# Mutating a nanobody against a DUF4258 protein

The target is a bacterial protein containing a DUF4258 domain, and the sequence used may cover only one domain.

Target sequence: MFRRGITQADVLHVLATGKTIENYPADQPYPSRLVLGWRGVRPIHVVFADNEAERETIIITVYEPDPDRWEPGFETRRKS

Starting nanobody: QVQLVESGGSLVQPGGSLRLSCAASGRTSRIFNVGWFRQAPGKEREFVAAISLSGGYTNYADSAKGRFTLSRDNTKNTVYLQMNSLKPDDTAVYYCAAKDSPGFGVNPDEFDYWGQGTQVTVSS

Predicted starting complex, target first:
């Protein structure tokens, strides 16, 4: 179970209102980016790509960031 | 903290099929993506296919498109590579790899955990 309690509506909300916190320009087949958004106090990370030629948004990964891997605010990876 | 074990490599005739498995153990909740790579003698390790575990999004190298299919089994922490219409050029050691970061790159250097490999030989 890799996606827990995160709905399609949550994902759409993150894509519409979230903050891009990392870019992956070398990702294949399309460049992608990591966006941070929230459901209440619950942080949500979404990796997605845009296929501009086909006007398509591709959802690659959806997850709740682990506070052991991310600094408070969930925008910056912990160094250690 | 994550171990990957490949299985399913074998000797097959051209046109045959194999299913490779990549079983993950340890802190598997850290894994975002699983990829398959292969390396033939005298060649660099090359990307074959990858799947995002949460979204099920797949990417296939041109050499694999139409012949190979990735799938996952959430209850077994296992990713499968179904290989059909095998050709002698598919002969290689196949490696499973996993990323513990969210990007979906295909460069071997981006993958944090690697299996030991399983040999696939397609006889001439």
């Amino acid at each position: 179970m890799f996606r827990r309690g995160i709905t399609q509506a949550d994902v759409l909300h993150v894509l519409a209102t979230g903050k891009t916190i990392e870019n992956y320009p070398a990702d294949q087949p399309y460049p992608s980016r990591l966006v941070l958004g929230w459901r209440g106090v619950r942080p949500i990370h979404v990796v997605f790509a845009d296929n501009e030629a086909e006007r398509e948004t591709i959802i690659i990964t959806v997850y709740e960031p682990d506070p052991d891997r991310w600094e408070p605010g969930f925008e910056t990876r912990r160094k250690s | 903290q994550v171990q990957l074990v490949e299985s399913g490599g074998s000797l097959v005739q051209p046109g045959g099929s194999l299913r490779l498995s990549c079983a993950a153990s340890g802190r598997t909740s850290r894994i975002f993506n699983v990829g398959w790579f292969r390396q033939a003698p005298g060649k660099e390790r090359e990307f074959v296919a990858a799947i995002s575990l949460s979204g099920g999004y797949t990417n296939y190298a041109d050499s694999a498109k139409g012949r190979f299919t990735l799938s996952r089994d959430n209850t077994k922490n296992t990713v499968y590579l179904q290989m059909n219409s095998l050709k002698p050029d598919d002969t290689a050691v196949y490696y499973c790899a996993a990323k513990d970061s969210p990007g979906f790159g295909v460069n071997p250097d981006e993958f944090d955990y690697w299996g030991q490999g399983t040999q696939v030989t397609v006889s001439s």

The site combines target strands, including Ile58 through Tyr63, with loops carrying Asp27 to Pro29, Asp66, Arg69 and Arg77. Numbering is sequential along each chain and follows no antibody scheme.

All structures here are computed, and every binding outcome is inferred from them without measurement. Each variant is compared with the parent sequence, the best design up to that point.

## Ile31→Asn + Ser101→Thr

The binder's Ile31, in CDR1, has no stable target contact, and Ser101, in CDR3, only grazes target Arg77. For this binder, the pair is predicted to hinder binding severely. The model cannot place the variant reliably, so no contacts explain the loss. The parent stays.

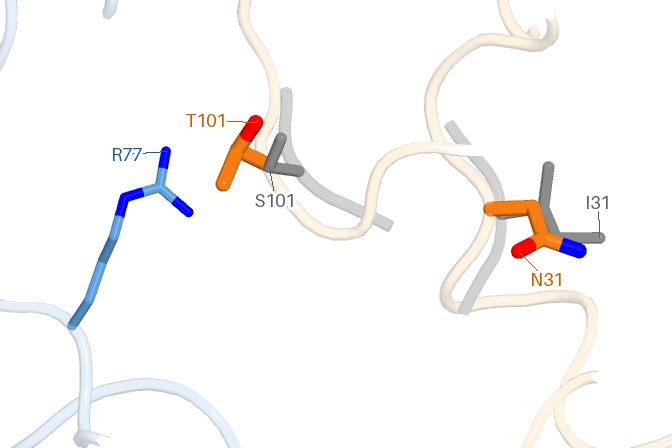
Ser101→Thr + Ile31→Asn near target Arg77, with old side chains gray, new ones orange and target residues blue. The close-ups each come from a single predicted structure, whose polar contacts are dashed; a bond that most other predictions lack is treated as absent in the text.

## Phe32→Leu

Phe32, in the binder's CDR1, packs against target Thr61 and Tyr63. With leucine here, affinity will probably increase, and this variant becomes the parent.

Leu32 keeps the same partners. Binder Arg27 gains salt bridges to target Asp66 and Asp68, and binder Arg30 to Asp66, while binder Asp100 loses its backbone hydrogen bond to target Arg69. The smaller hydrophobic side chain may let CDR1 settle nearer the acidic loop.

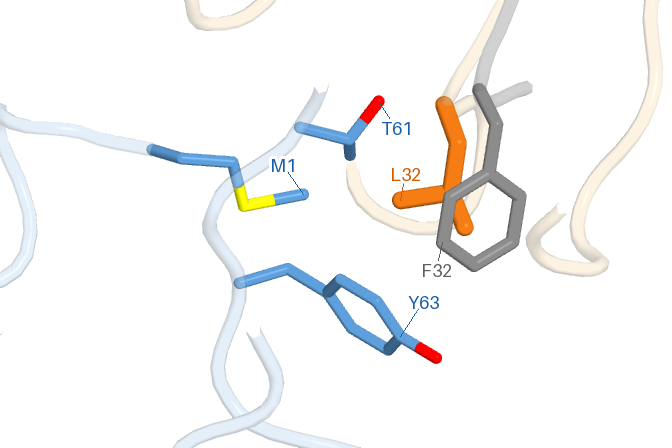
Phe32→Leu beside target Thr61 and Tyr63.

## Arg30→Ser + Tyr57→Ser

Binder Arg30 pairs with target Asp66 and Asp68, though it also lies near the like-charged Arg69. Tyr57, in CDR2, rests on target Pro29, Ile58 and Ile60. The double-serine variant loses much of its predicted affinity and is dropped.

Ser30 makes no lasting contact. Ser57 hydrogen-bonds to the target's Ile59 backbone but retains only Ile60 as a packing partner, and binder Asn59 leaves Pro29. Lost charge pairing and lost hydrophobic cover could both contribute.

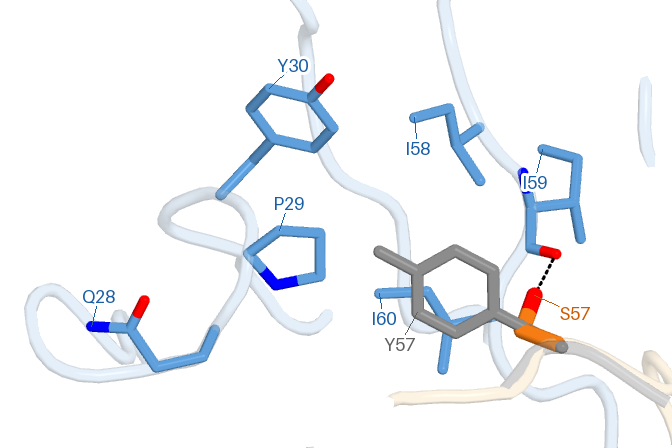
Tyr57→Ser near target Pro29, Ile58, Ile59 and Ile60.

## Tyr57→Trp + Pro102→Asp

Binder Tyr57 covers the target's Pro29, Ile58 and Ile60, while Pro102, in CDR3, nestles among target Tyr24, Leu34, Trp70 and Arg77. The variant's complex is likely far looser than the parent's, so the parent stands.

No dependable pose emerges. Burying a carboxylate in a largely hydrophobic pocket could be costly, but the bulkier tryptophan may also interfere.

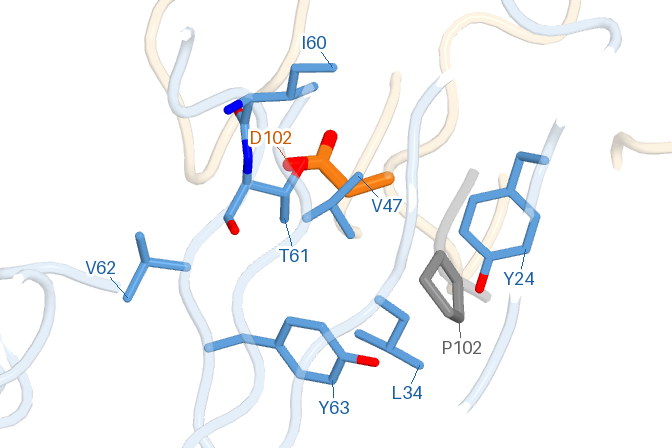
Pro102→Asp, laid onto the parent's pose, near target Tyr24, Leu34, Val47 and Tyr63.

## Leu32→Asn + Asn33→Thr

Binder Leu32 lies against target Thr61 and Tyr63, and neighboring Asn33 just brushes Thr61. The prediction is a large loss in affinity, and neither mutation is kept.

Asn32 holds Thr61 but gives up Tyr63, and Thr33 has no persistent partner. A polar amide is plausibly a poor replacement for leucine against an aromatic ring, though the two mutations are not separated.

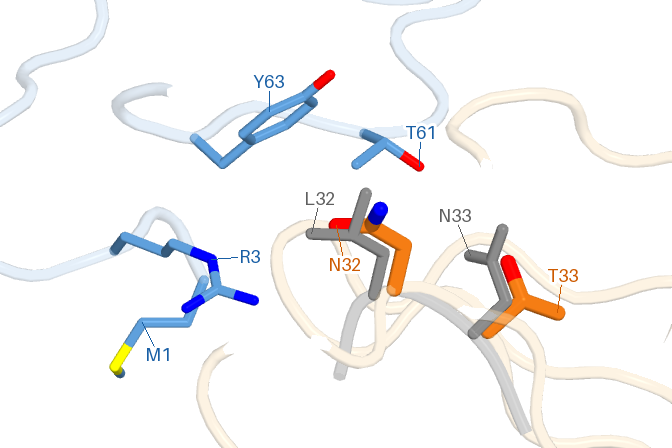
Leu32→Asn + Asn33→Thr beside target Thr61 and Tyr63.

## Leu32→Phe + Ser52→Gly

Binder Leu32 contacts target Thr61 and Tyr63. Ser52, in CDR2, packs on target Ile60 and hydrogen-bonds to its backbone and to Thr61. These mutations are expected to hinder binding greatly, leaving the parent unchanged.

The variant's pose is uncertain. Phenylalanine has already fared worse than leucine at 32, and glycine removes a hydroxyl that may anchor CDR2.

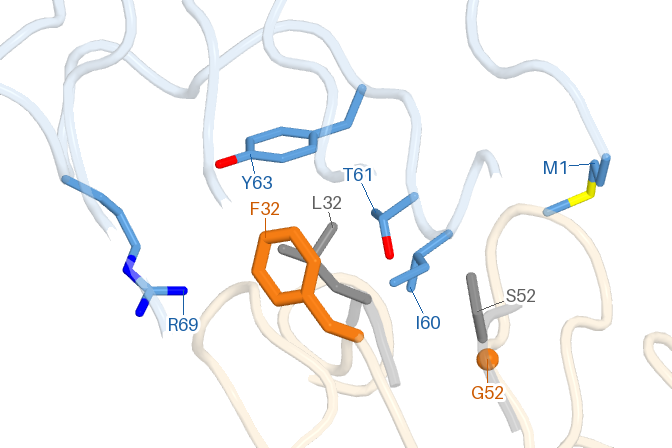
Leu32→Phe + Ser52→Gly near target Ile60, Thr61 and Tyr63.

## Gly55→Ser

Gly55, in the binder's CDR2, scarcely reaches target Ile60. With serine in its place, affinity will probably increase, and the variant becomes the parent.

Ser55 hydrogen-bonds to the Ile60 backbone. A small polar side chain seems well suited to the exposed backbone of this target strand.

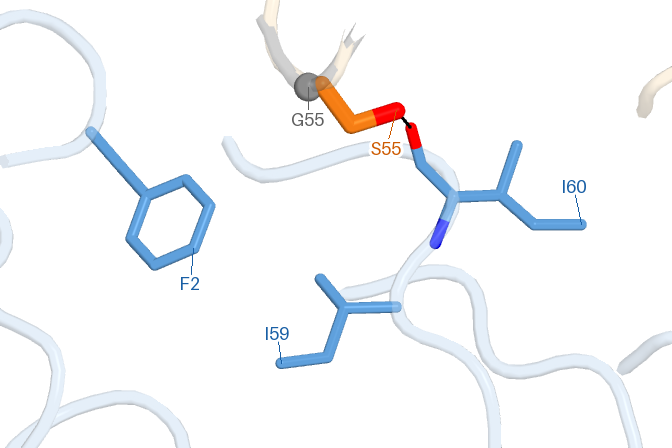
Gly55→Ser beside target Ile59 and Ile60.

## Ile31→Leu + Leu32→Tyr

Binder Ile31 now makes a backbone hydrogen bond to target Arg3, while Leu32 sits on Thr61 and Tyr63. This variant suffers a large loss of predicted affinity and is set aside.

Leu31 loses touch with the target. Tyr32 keeps leucine's partners, but binder Arg30 loses its salt bridge to target Asp66, and binder Asp100 regains its backbone bond to Arg69. This partly reverses the changes seen with Phe32→Leu, suggesting that a ring at 32 shifts CDR1, although Leu31 may contribute.

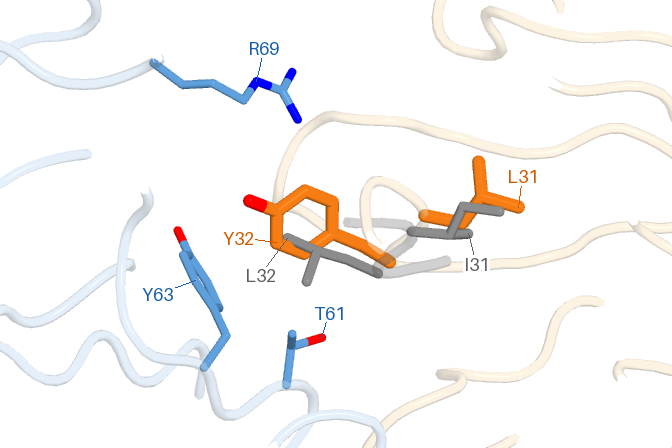
Leu32→Tyr + Ile31→Leu near target Thr61, Tyr63 and Arg69.

## Ser52→Leu + Pro102→Phe

Binder Ser52 bonds to the target's Ile60 backbone, and Pro102 occupies the pocket of target Tyr24, Leu34, Tyr63, Trp70 and Arg77. The resulting complex is likely much looser, and the parent is retained.

The model finds no convincing placement. Both replacements add bulk and leucine lacks serine's hydroxyl, so either could disrupt the fit.

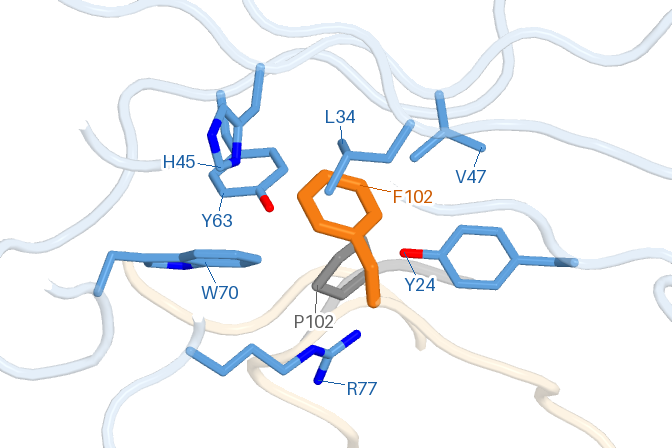
Pro102→Phe, superimposed on the parent's pose, among target Tyr24, Leu34, Tyr63, Trp70 and Arg77.

## Ser55→Thr + Ser101→Thr

Binder Ser55 hydrogen-bonds to the target's Ile60 backbone, and Ser101 lightly touches target Arg77. The forecast is a gain in affinity, and both threonines enter the parent.

Thr55 preserves the hydrogen bond and adds packing against Ile59 and Ile60, presumably through its methyl group. Thr101 still only skims Arg77. The contacts point toward position 55 without isolating its effect. Since Thr101 is tolerated here, Asn31 becomes the likelier cause of the first variant's loss.

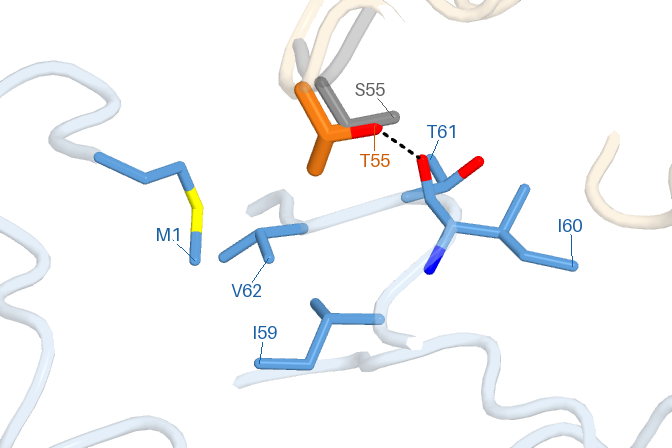
Ser55→Thr beside target Ile59 and Ile60.

## Ser29→Leu + Pro102→His

Ser29, in the binder's CDR1, makes a backbone hydrogen bond to target Arg3, and Pro102 sits in the pocket around target Tyr24 and Leu34. For this binder, the pair is predicted to hinder binding strongly and is discarded.

Leu29 barely reaches Arg3. His102 keeps proline's partners and adds hydrogen bonds to target Tyr63 and Arg77, while binder Asn59 bonds to the target's Gln28 backbone. These contacts do not readily explain so large a loss.

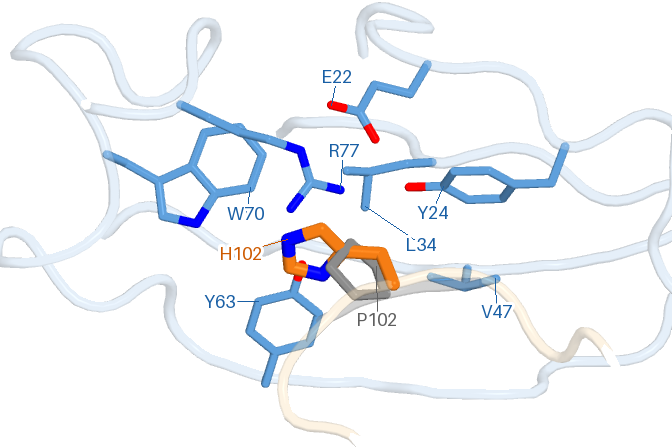
Pro102→His among target Tyr24, Leu34, Tyr63, Trp70 and Arg77.

## Ile31→Asp + Pro102→Trp

Binder Ile31 has only a glancing contact with target Arg3, whereas Pro102 is surrounded by its pocket. With these mutations, affinity will probably fall sharply, so the parent remains.

Asp31 forms a salt bridge with Arg3, and binder Asn33 and Asn59 gain hydrogen bonds. However, Trp102 packs only on target Tyr24 and Arg77, and binder Leu32 and Ser52 lose their packing on the target strand. The large indole may be prying the surfaces apart.

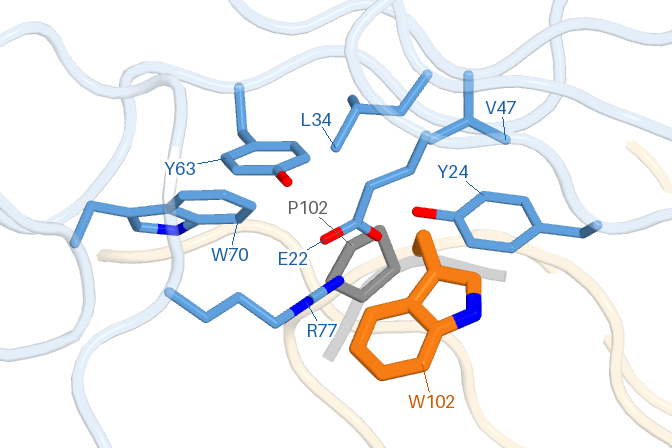
Pro102→Trp near target Tyr24, Leu34, Tyr63, Trp70 and Arg77.

## Pro102→Gln

Binder Pro102 touches target Tyr24, Leu34, Tyr63, Trp70 and Arg77. The glutamine variant loses a great deal of predicted affinity and is not adopted.

Gln102 reaches target Val47 and hydrogen-bonds to Tyr63 and Arg77, but no longer packs on Trp70 or Arg77. This single mutation isolates position 102. Proline's compact, nonpolar ring and its restraint of the backbone probably matter more than added hydrogen bonds.

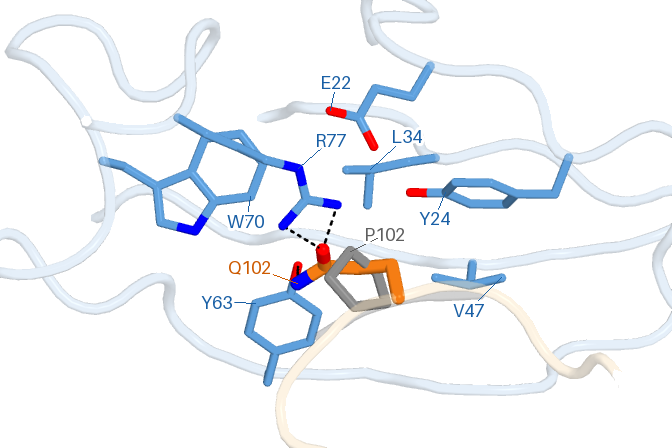
Pro102→Gln among target Tyr24, Leu34, Val47, Tyr63 and Arg77.

## Asn33→His + Tyr57→Phe

Binder Asn33 makes marginal contact with target Thr61, and Tyr57 lies over target Pro29, Ile58 and Ile60. The new complex is likely tighter, and this variant becomes the parent.

His33 hydrogen-bonds to Thr61. Phe57 keeps tyrosine's packing, suggesting that the hydroxyl is dispensable on this nonpolar patch. Binder Thr101 now packs on target Arg77, and binder Phe104 gains a backbone-to-backbone hydrogen bond with target Gln28. Either mutation, or both, could be responsible.

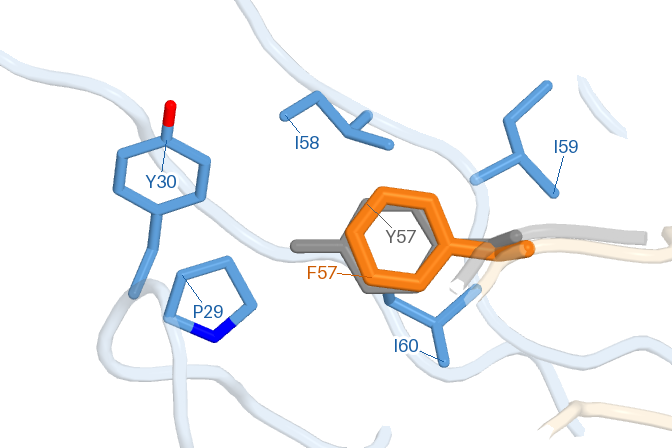
Tyr57→Phe over target Pro29, Ile58 and Ile60.

## Pro102→Ile + Gly105→Asn

Binder Pro102 packs on target Tyr24, Leu34, Tyr63 and Arg77, and Gly105, also in CDR3, makes a backbone hydrogen bond to target Asp27. The expectation is a large loss in affinity, and the parent is kept.

Ile102 trades Arg77 for Trp70, binder Thr101 also leaves Arg77, and Asn105 loses the Asp27 bond. Binder Glu110 is no longer near the like-charged Asp27, but this apparently does not compensate. Replacing both a proline and a glycine may reshape CDR3.

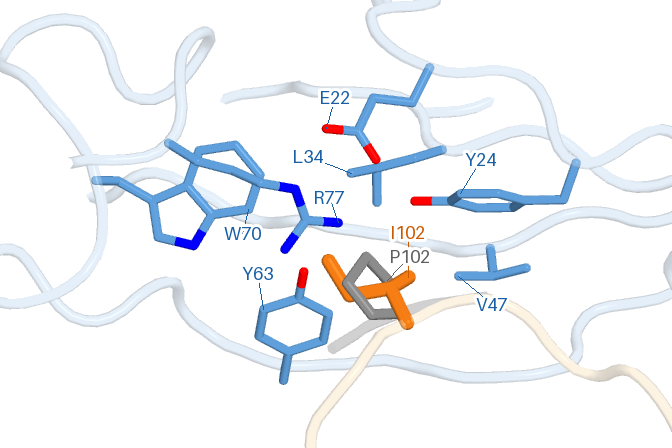
Pro102→Ile among target Tyr24, Leu34, Tyr63, Trp70 and Arg77.

## Leu32→Phe + Leu53→Ala

Binder Leu32 rests on target Thr61 and Tyr63, while Leu53, in CDR2, has no consistent target contact. The pair is predicted to hinder binding and is not carried forward.

Phe32 keeps leucine's partners, and Ala53 grazes target Met1. Binder Asp100 and Pro102 gain backbone hydrogen bonds, but Arg30 loses target Asp66, and Ser52 loses its Ile60 packing and Thr61 bond. Once again, a ring at 32 coincides with loss of the Asp66 salt bridge, though Ala53 may share the blame.

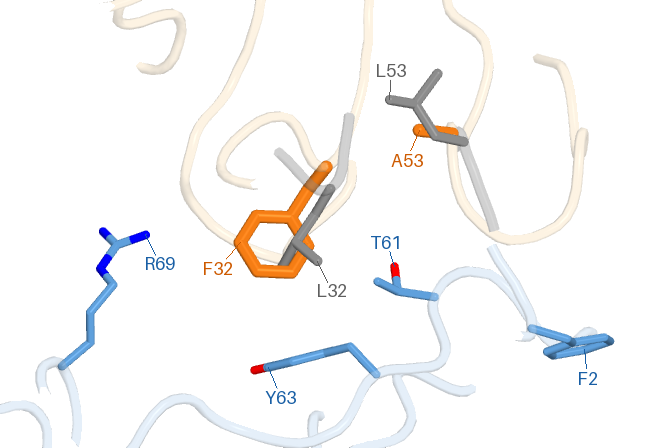
Leu32→Phe + Leu53→Ala near target Thr61, Tyr63 and Arg69.

## Phe32→Leu + Asn33→His + Gly55→Thr + Tyr57→Phe + Ser101→Thr

These accumulated mutations give the best design, which has a confidently modelled interface and far better predicted binding than the starting nanobody.

Final sequence: QVQLVESGGSLVQPGGSLRLSCAASGRTSRILHVGWFRQAPGKEREFVAAISLSTGFTNYADSAKGRFTLSRDNTKNTVYLQMNSLKPDDTAVYYCAAKDTPGFGVNPDEFDYWGQGTQVTVSS

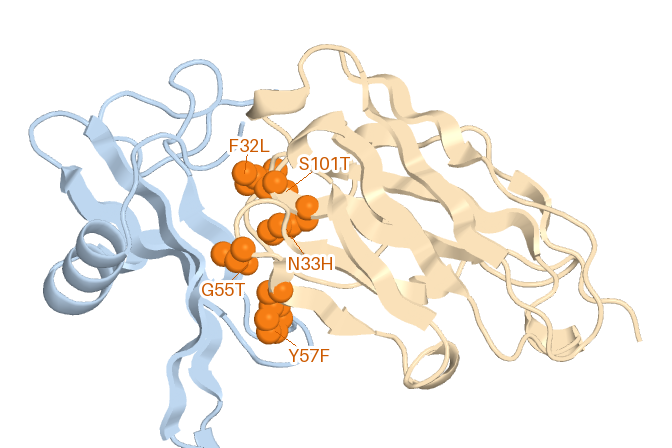
The final complex, with the target pale blue, the binder pale orange and side chains that differ from the start as orange spheres.

Along the target's Ile58 to Tyr63 strand, the predictions favor small hydroxyl-bearing binder residues that bond to the backbone: Ser52, Ser54 and Thr55. They also favor an aromatic ring at 57 over target Pro29, Ile58 and Ile60, and leucine at 32 against Thr61 and Tyr63. His33 adds a bond to Thr61, though it is never tested alone.

In CDR3, the preferred residue for the Tyr24 and Leu34 pocket is Pro102, while the backbone of Phe104 and Gly105 holds the target's Asp27 loop. Binder Arg30 and Asp100 supply opposite charges to target Asp66 and Arg69.

The predictions most clearly discourage replacing Pro102 or returning a ring to position 32. Evidence from paired mutations also cautions against altering Ile31, Ser52 or Gly105, or stripping away Arg30 and the ring at 57. On this target, new polar contacts appear to help when the existing packing survives.